Mutations in a minibinder designed against a response regulator receiver protein

The target was a response regulator receiver protein from Alphaproteobacteria.

Target sequence: MNAPRVLIVEDEAVIAMALEMFLEELGAQVVATAGNVQEALQKATSEDFDIAFLDINLNGQKAHVLPGVLERRHKPFAFVTGYGEQGVLEAHADAPVVAKPFSRDAISTALEKLKSRLPGGPIG

Starting binder sequence: GRAEVRFELDEDEESPSIPGSSATVRLRDADGREMTLRHSASDLVILLNNPDIRVAFLERLARLVPGIDLDEAARQMEAIIAELRRLAAQ

Structure prediction before any mutation:
Amino acid sequence: MNAPRVLIVEDEAVIAMALEMFLEELGAQVVATAGNVQEALQKATSEDFDIAFLDINLNGQKAHVLPGVLERRHKPFAFVTGYGEQGVLEAHADAPVVAKPFSRDAISTALEKLKSRLPGGPIG
Amino acid sequence: GRAEVRFELDEDEESPSIPGSSATVRLRDADGREMTLRHSASDLVILLNNPDIRVAFLERLARLVPGIDLDEAARQMEAIIAELRRLAAQ
Repeated sequence: MNAPRVLIVEDEAVIAMALEMFLEELGAQVVATAGNVQEALQKATSEDFDIAFLDINLNGQKAHVLPGVLERRHKPFAFVTGYGEQGVLEAHADAPVVAKPFSRDAISTALEKLKSRLPGGPIG
Repeated sequence: GRAEVRFELDEDEESPSIPGSSATVRLRDADGREMTLRHSASDLVILLNNPDIRVAFLERLARLVPGIDLDEAARQMEAIIAELRRLAAQ
């Protein structure tokens, strides 16, 4: 697997920019971003990517369907959250959780966990 | 017209600390069209801690409003960063 291709779902521009920059420094390729629920559902359903970083609270609207969509497509994902959606987080307890505000190290840790879940991943 | 930028730190009157802070960036393009960007406390912490993200943010502003004075925008952003550091030291 070359660089993992990443979908970012995040409505706050500074946060999305930070995610993109950290992920690219860490060897991933951001291939799509989505800043609202409709765009997120379109891209989660149809875009060609390997993993995702998701904020499910988009402009005050909750996209609780996104984790299920990604699971059905077998796309590992992490939550990026500034609030406690405990029901959603508990339902997807295997997904890494990155609290906002995050560091590069927190993104690195989540990225490595997600990469290990990809077919033919770097773990041997 | 001239493209203009103004950064303003908005403080919570009941809790004027970094966790309660937000910022507003007001932009005006050469045609006089105005745009306002609002930034949460999380945004401000990320900007505070990451000089390379501050540079990328300024470059994004230049794409949103061609002709913006990037040196002036940078000076205003650094003034916000300095104020955030001063508040955090209290």

All structures and effects on binding described here were computed predictions, and none was measured in the laboratory.

(1) Given I46Y, the binder was predicted to bind the target far worse. I46, in the binder's first helix, had rested against target V14, A18 and F102, whereas the variant could not be placed reliably. A bulky ring with a polar hydroxyl probably did not fit this nonpolar site.

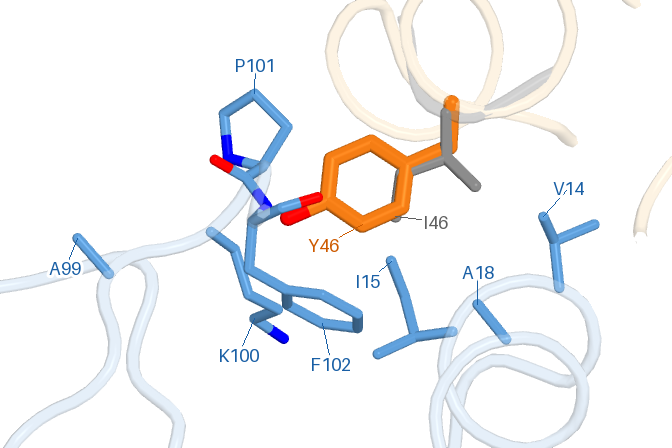
I46Y overlaid on the earlier pose near target V14, A18 and F102, with the old side chain gray, the new one orange and target residues blue. The close-ups each come from a single predicted structure, whose polar contacts are dashed; the text counts only contacts that most of the models share.

(2) Against the baseline, the N50D/R86E variant lost heavily on predicted affinity. Binder loop residue N50 had only grazed target F22, and R86, in the third helix, had made no lasting contact. No dependable pose emerged. A negative charge beside an aromatic ring may have been unfavorable, but the pair did not separate the two mutations.

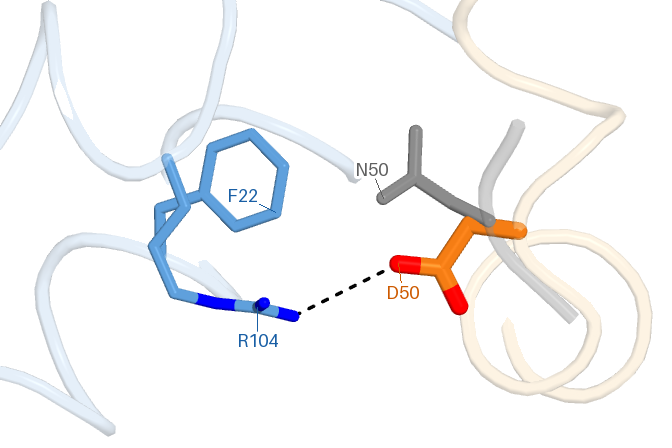
N50D with target F22 and R104.

(3) When R60V was modeled, the complex was strongly destabilized. R60, in the binder's second helix, had lain against target A13 and M17, and the variant had no well-defined pose. Valine is short and branched, so it presumably could not replace the reach of arginine, and it also favors helices less.

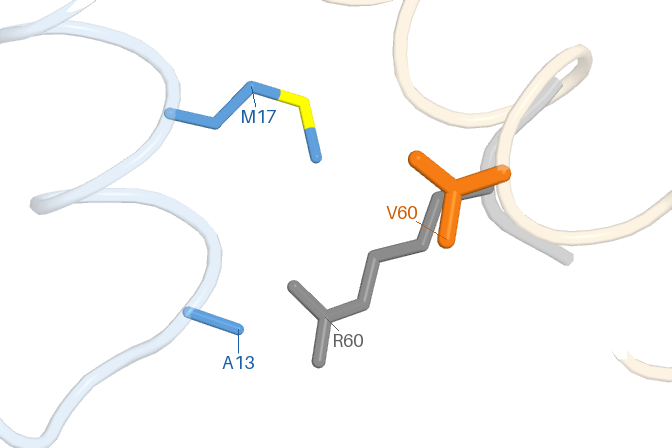
R60V overlaid on the earlier pose near target A13 and M17.

(4) After I46F/R60Y, the predicted affinity was much lower. Aromatic rings replaced the binder side chains that had met target V14, A18 and F102 (I46) and A13 and M17 (R60), and the binding mode became uncertain. Both positions had already proved sensitive, so either mutation could have been responsible.

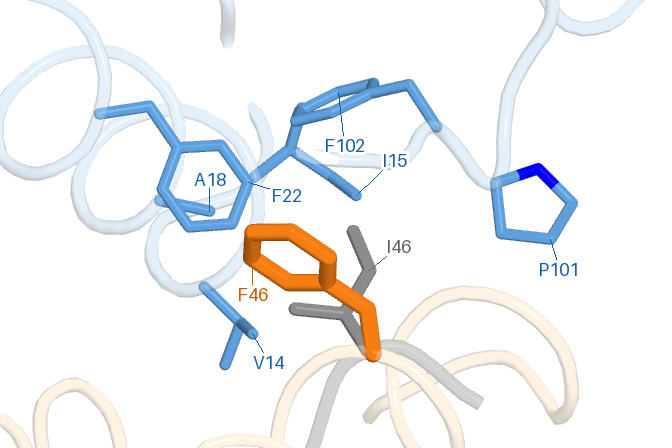
I46F overlaid on the earlier pose near target V14, A18 and F102.

(5) For V45S/R86E, predicted binding was about level with the baseline. Serine in the binder's first helix touched target P101 as valine had, although binder S42 lost its contact with that proline. E86, like R86, formed no persistent contact. The tolerance of R86E here pointed to N50D as the likelier cause of the loss in variant 2. The starting design remained the baseline.

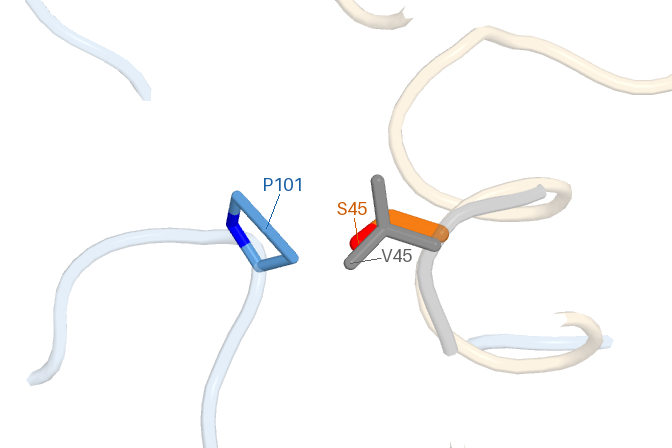
V45S with target P101.

(6) Following N50E, the computed affinity decreased sharply. The light touch of binder N50 on target F22 gave way to a complex with no reliable arrangement. Together with variant 2, this suggested that a carboxylate was poorly suited to this spot, perhaps because the nearby phenyl ring could not compensate it for lost water.

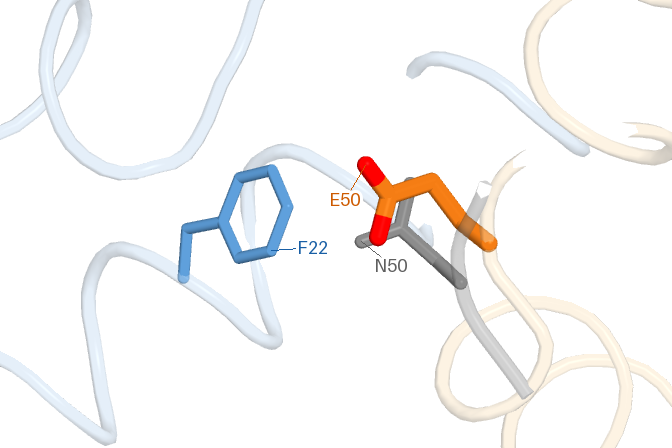
N50E with target F22.

(7) With S42N, the binder was expected to bind the target far better. In the binder's first helix, S42 had contacted target P101, whereas N42 lay against K100. Binder D43 also gained a hydrogen bond to the backbone of target I15, while I46 lost contact with target A18. The somewhat larger amide may have seated the helix more favorably for that bond. S42N was carried into the baseline.

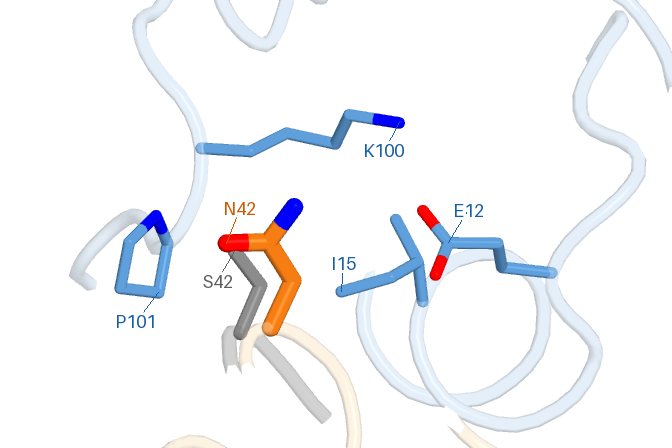
S42N with target E12, I15, K100 and P101.

(8) Compared with this baseline, the S40I variant lost by a wide margin on predicted affinity. Binder S40, in the loop before the first helix, had formed a hydrogen bond with target E12. Isoleucine has no hydroxyl to donate that bond and adds nonpolar bulk beside a charge, which may explain why no convincing pose was found.

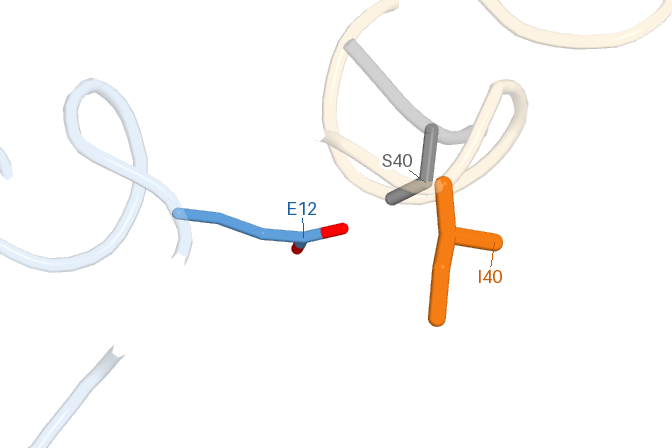
S40I with target E12.

(9) Modeling A56Q gave a greatly destabilized complex. A56, in the binder's second helix, had sat against target M21, and the variant's position on the target was uncertain. Alanine lets helices approach closely, and the longer, polar glutamine probably lacked room.

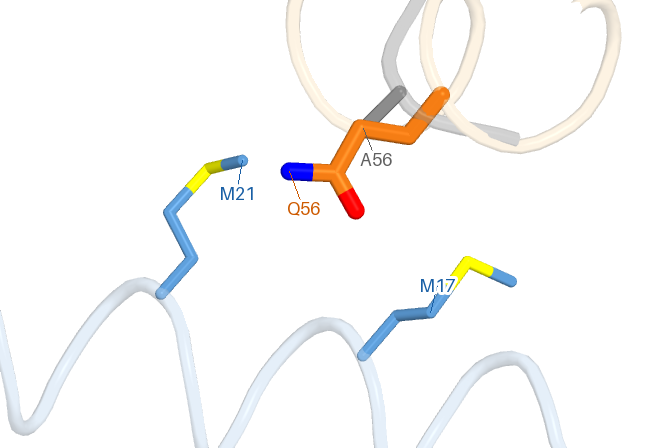
A56Q with target M17 and M21.

(10) After N42Q, the predicted affinity was far lower. Binder Q42 still contacted target K100, but D43 lost its hydrogen bond to the backbone of target I15 and now rested against E12. One extra methylene apparently disturbed the neighboring residue, suggesting that length mattered at position 42 even with the amide retained.

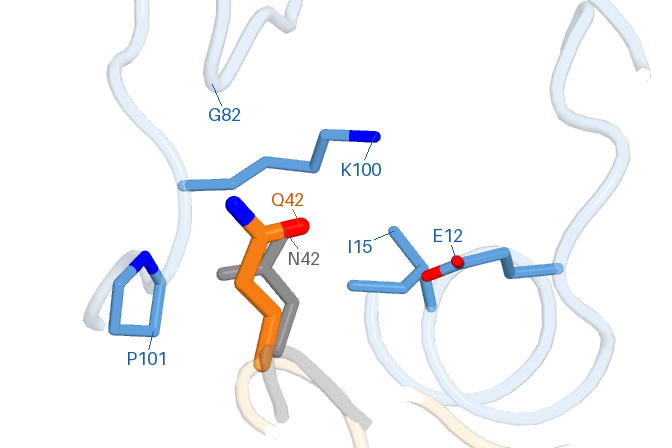
N42Q with target E12, I15, K100 and P101.

(11) For D43E, the predicted result was a gain in binding over the baseline. D43, in the binder's first helix, had touched target V14 and bonded to the backbone of I15. E43 instead accepted hydrogen bonds from the backbone of A13 and V14 and lay against E12, V14 and I15, while binder I46 gained contact with target P101. The longer side chain probably better reached the free backbone NH groups at the start of the target helix, outweighing continued repulsion from target E12. D43E joined the baseline.

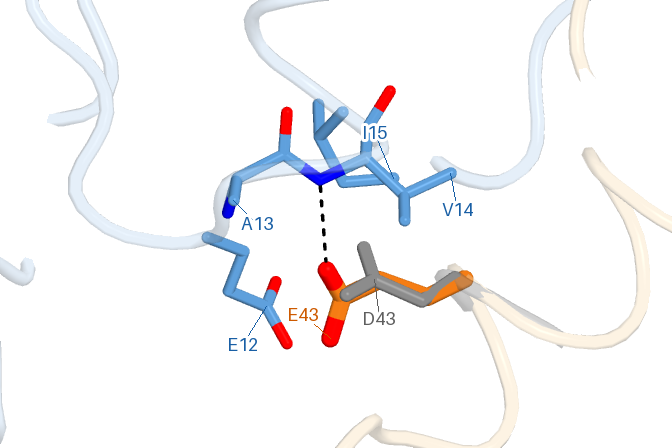
D43E with target E12, A13, V14 and I15.

(12) Following I53F, the computed affinity fell steeply. I53, in the binder's second helix, had contacted target A18 and M21. F53 kept both and added M17 and F22, and binder D52 no longer lay near the like charge of target E25. These apparently favorable changes did not explain the loss, although the ring may have fitted the site poorly.

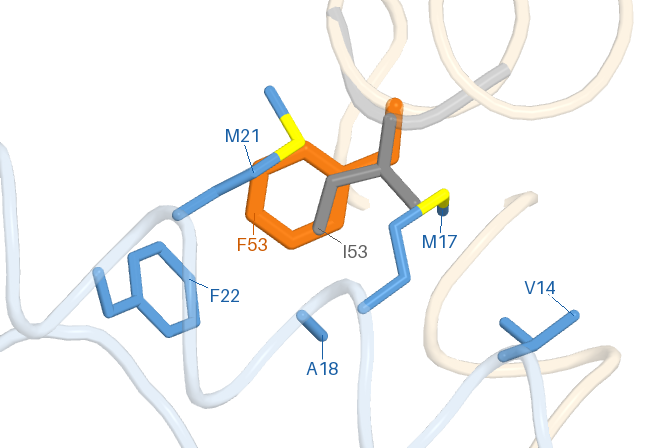
I53F with target M17, A18, M21 and F22.

(13) Given N42R/E43V, the binder was predicted to bind much more weakly, and it could not be docked with confidence. At binder position 43, valine could not make glutamate's hydrogen bonds to the backbone of target A13 and V14. At position 42, arginine put a positive charge where asparagine had met target K100. Either change could have contributed.

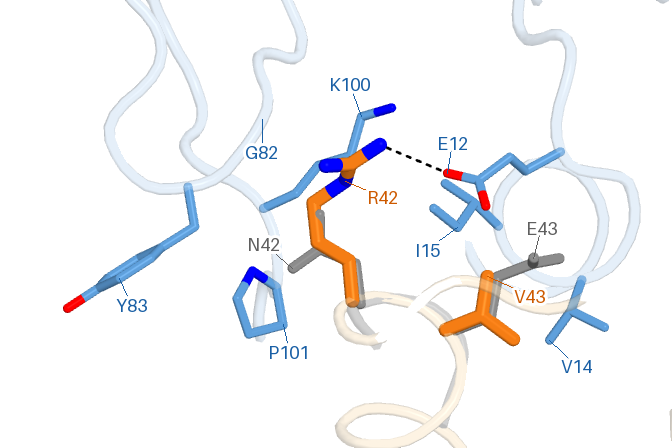
N42R/E43V with target E12, V14, I15 and K100.

(14) Against the baseline, the E11V/N50Y variant won on predicted affinity. Where binder N50 had only brushed target F22, Y50 lay against F22 and R104 and formed a hydrogen bond with the R104 backbone. Binder I46 lost contact with target P101, and loop position 11 had no stable contact before or after. Tyrosine's ring and hydroxyl plausibly suited this partly aromatic, partly polar site, but neither mutation was tested alone. Both were carried forward.

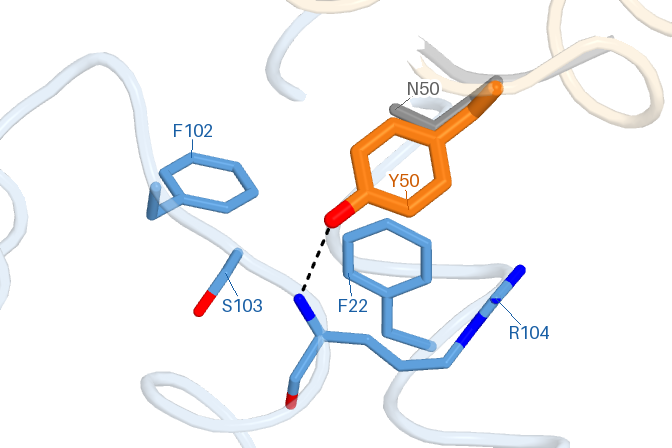
N50Y with target F22, F102, S103 and R104.

(15) When I53A/R60K was modeled, the complex was severely destabilized. Binder I53 had covered target A18, M21 and F22, but A53 scarcely reached M17 and M21. K60 only skimmed target A13, whereas R60 had rested on M17, and binder A56 lost target M21. The second helix thus lost much of its nonpolar contact, though each mutation's share was unresolved.

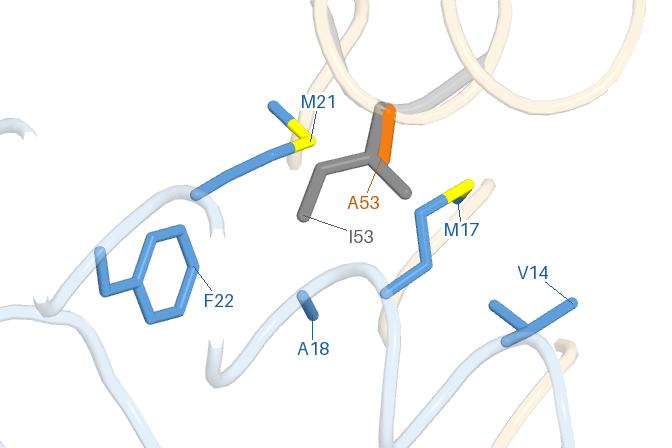
I53A with target M17, A18, M21 and F22.

(16) After R60L, the predicted affinity was lower. Binder L60 contacted target M17 just as R60 had, so the contacts offered no explanation. Taken with R60V, the result suggested that a nonpolar side chain alone was insufficient, and that arginine's length or charge contributed.

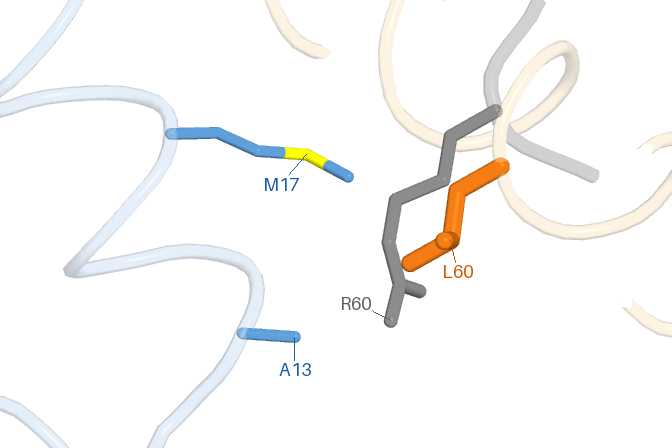
R60L with target A13 and M17.

(17) For V45Q, predicted binding roughly matched the baseline, which was retained. Binder Q45 lay against target P101 as valine had, and binder I46 regained contact with that proline. Since serine had also been tolerated, position 45 seemed to make a contact that demanded little of the side chain.

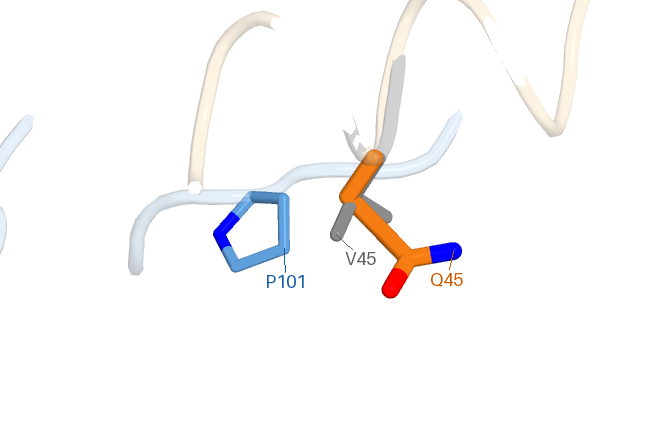
V45Q with target P101.

(18) Following Y50M/F57Y, the computed affinity dropped greatly. Binder M50 kept target F22 but lost both the packing and the backbone hydrogen bond with R104, and binder D52 lost its salt bridge to R104. Y57, in the second helix, touched target V14 as F57 had. Binder I46 shifted from target F102 to I15 and A18, and I53 from F22 to M17. The lost hold on R104 was a plausible cause, but the added hydroxyl at position 57 could not be excluded.

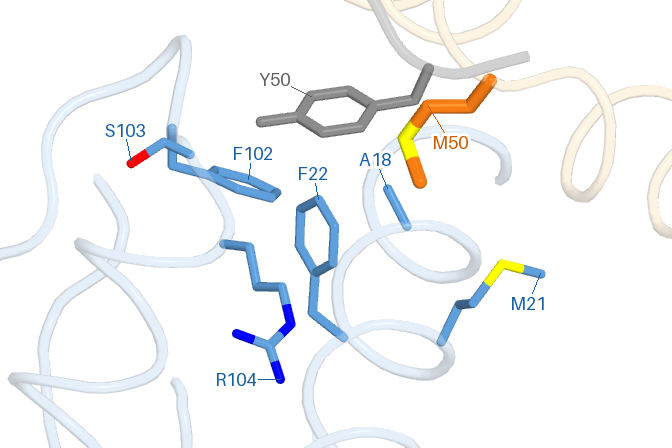
Y50M with target F22, F102, S103 and R104.

(19) With N42R/E43D, the binder was expected to bind the target far worse. Binder R42 formed a salt bridge with target E12 but also lay against the like-charged K100. D43 bonded to the backbone of target I15 in place of A13 and V14, and binder I46 lost target F102. Reversing the earlier gain from D43E probably accounted for some of the loss, and the new salt bridge evidently did not compensate.

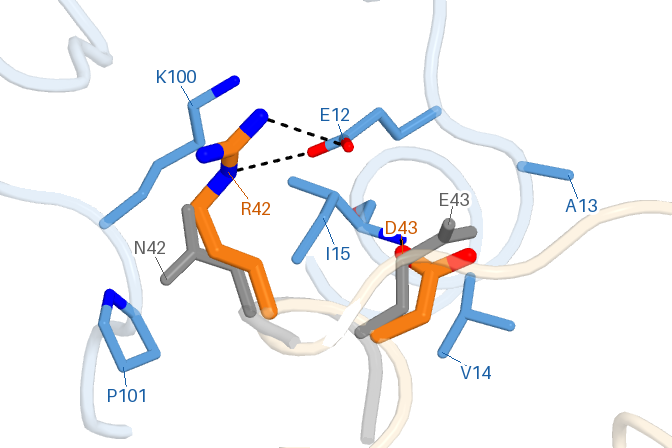
N42R/E43D with target E12, A13, V14, I15 and K100.

The best design was variant 14, which carried E11V/S42N/D43E/N50Y. It had a confidently modeled interface and was predicted to bind far better than the starting design.

Final binder sequence: GRAEVRFELDVDEESPSIPGSSATVRLRDADGREMTLRHSANELVILLNYPDIRVAFLERLARLVPGIDLDEAARQMEAIIAELRRLAAQ

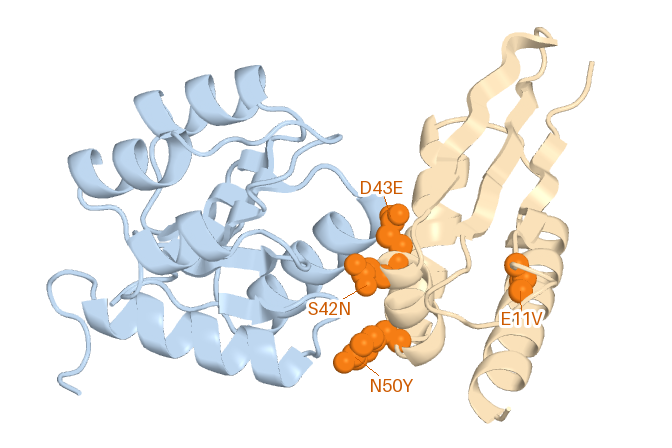
The final complex, with the target pale blue, the binder pale orange and the side chains that differ from the start as orange spheres.

Overall, the predictions favored a binder with closely fitted nonpolar residues over target V14, M17, A18, M21, F22 and F102. These were isoleucines at binder positions 46 and 53 and a small alanine at 56, supported by L47, F57 and the long R60. Around them, the preferred polar residues were serine at 40 for target E12, asparagine at 42 against target K100, and glutamate at 43 for the backbone of target A13 and V14. Tyrosine at 50, gained together with E11V, engaged target F22 and R104, while binder D52 paired with R104. Position 45 accepted polar replacements.

The predictions disfavored aromatic rings at binder positions 46 and 53, isoleucine at 40, glutamine at 42 or 56, an acidic residue at 50, and shorter nonpolar residues at 60. Both variants with arginine at 42 also fared poorly, though each altered position 43 as well. Additional contacts alone did not ensure better predicted binding.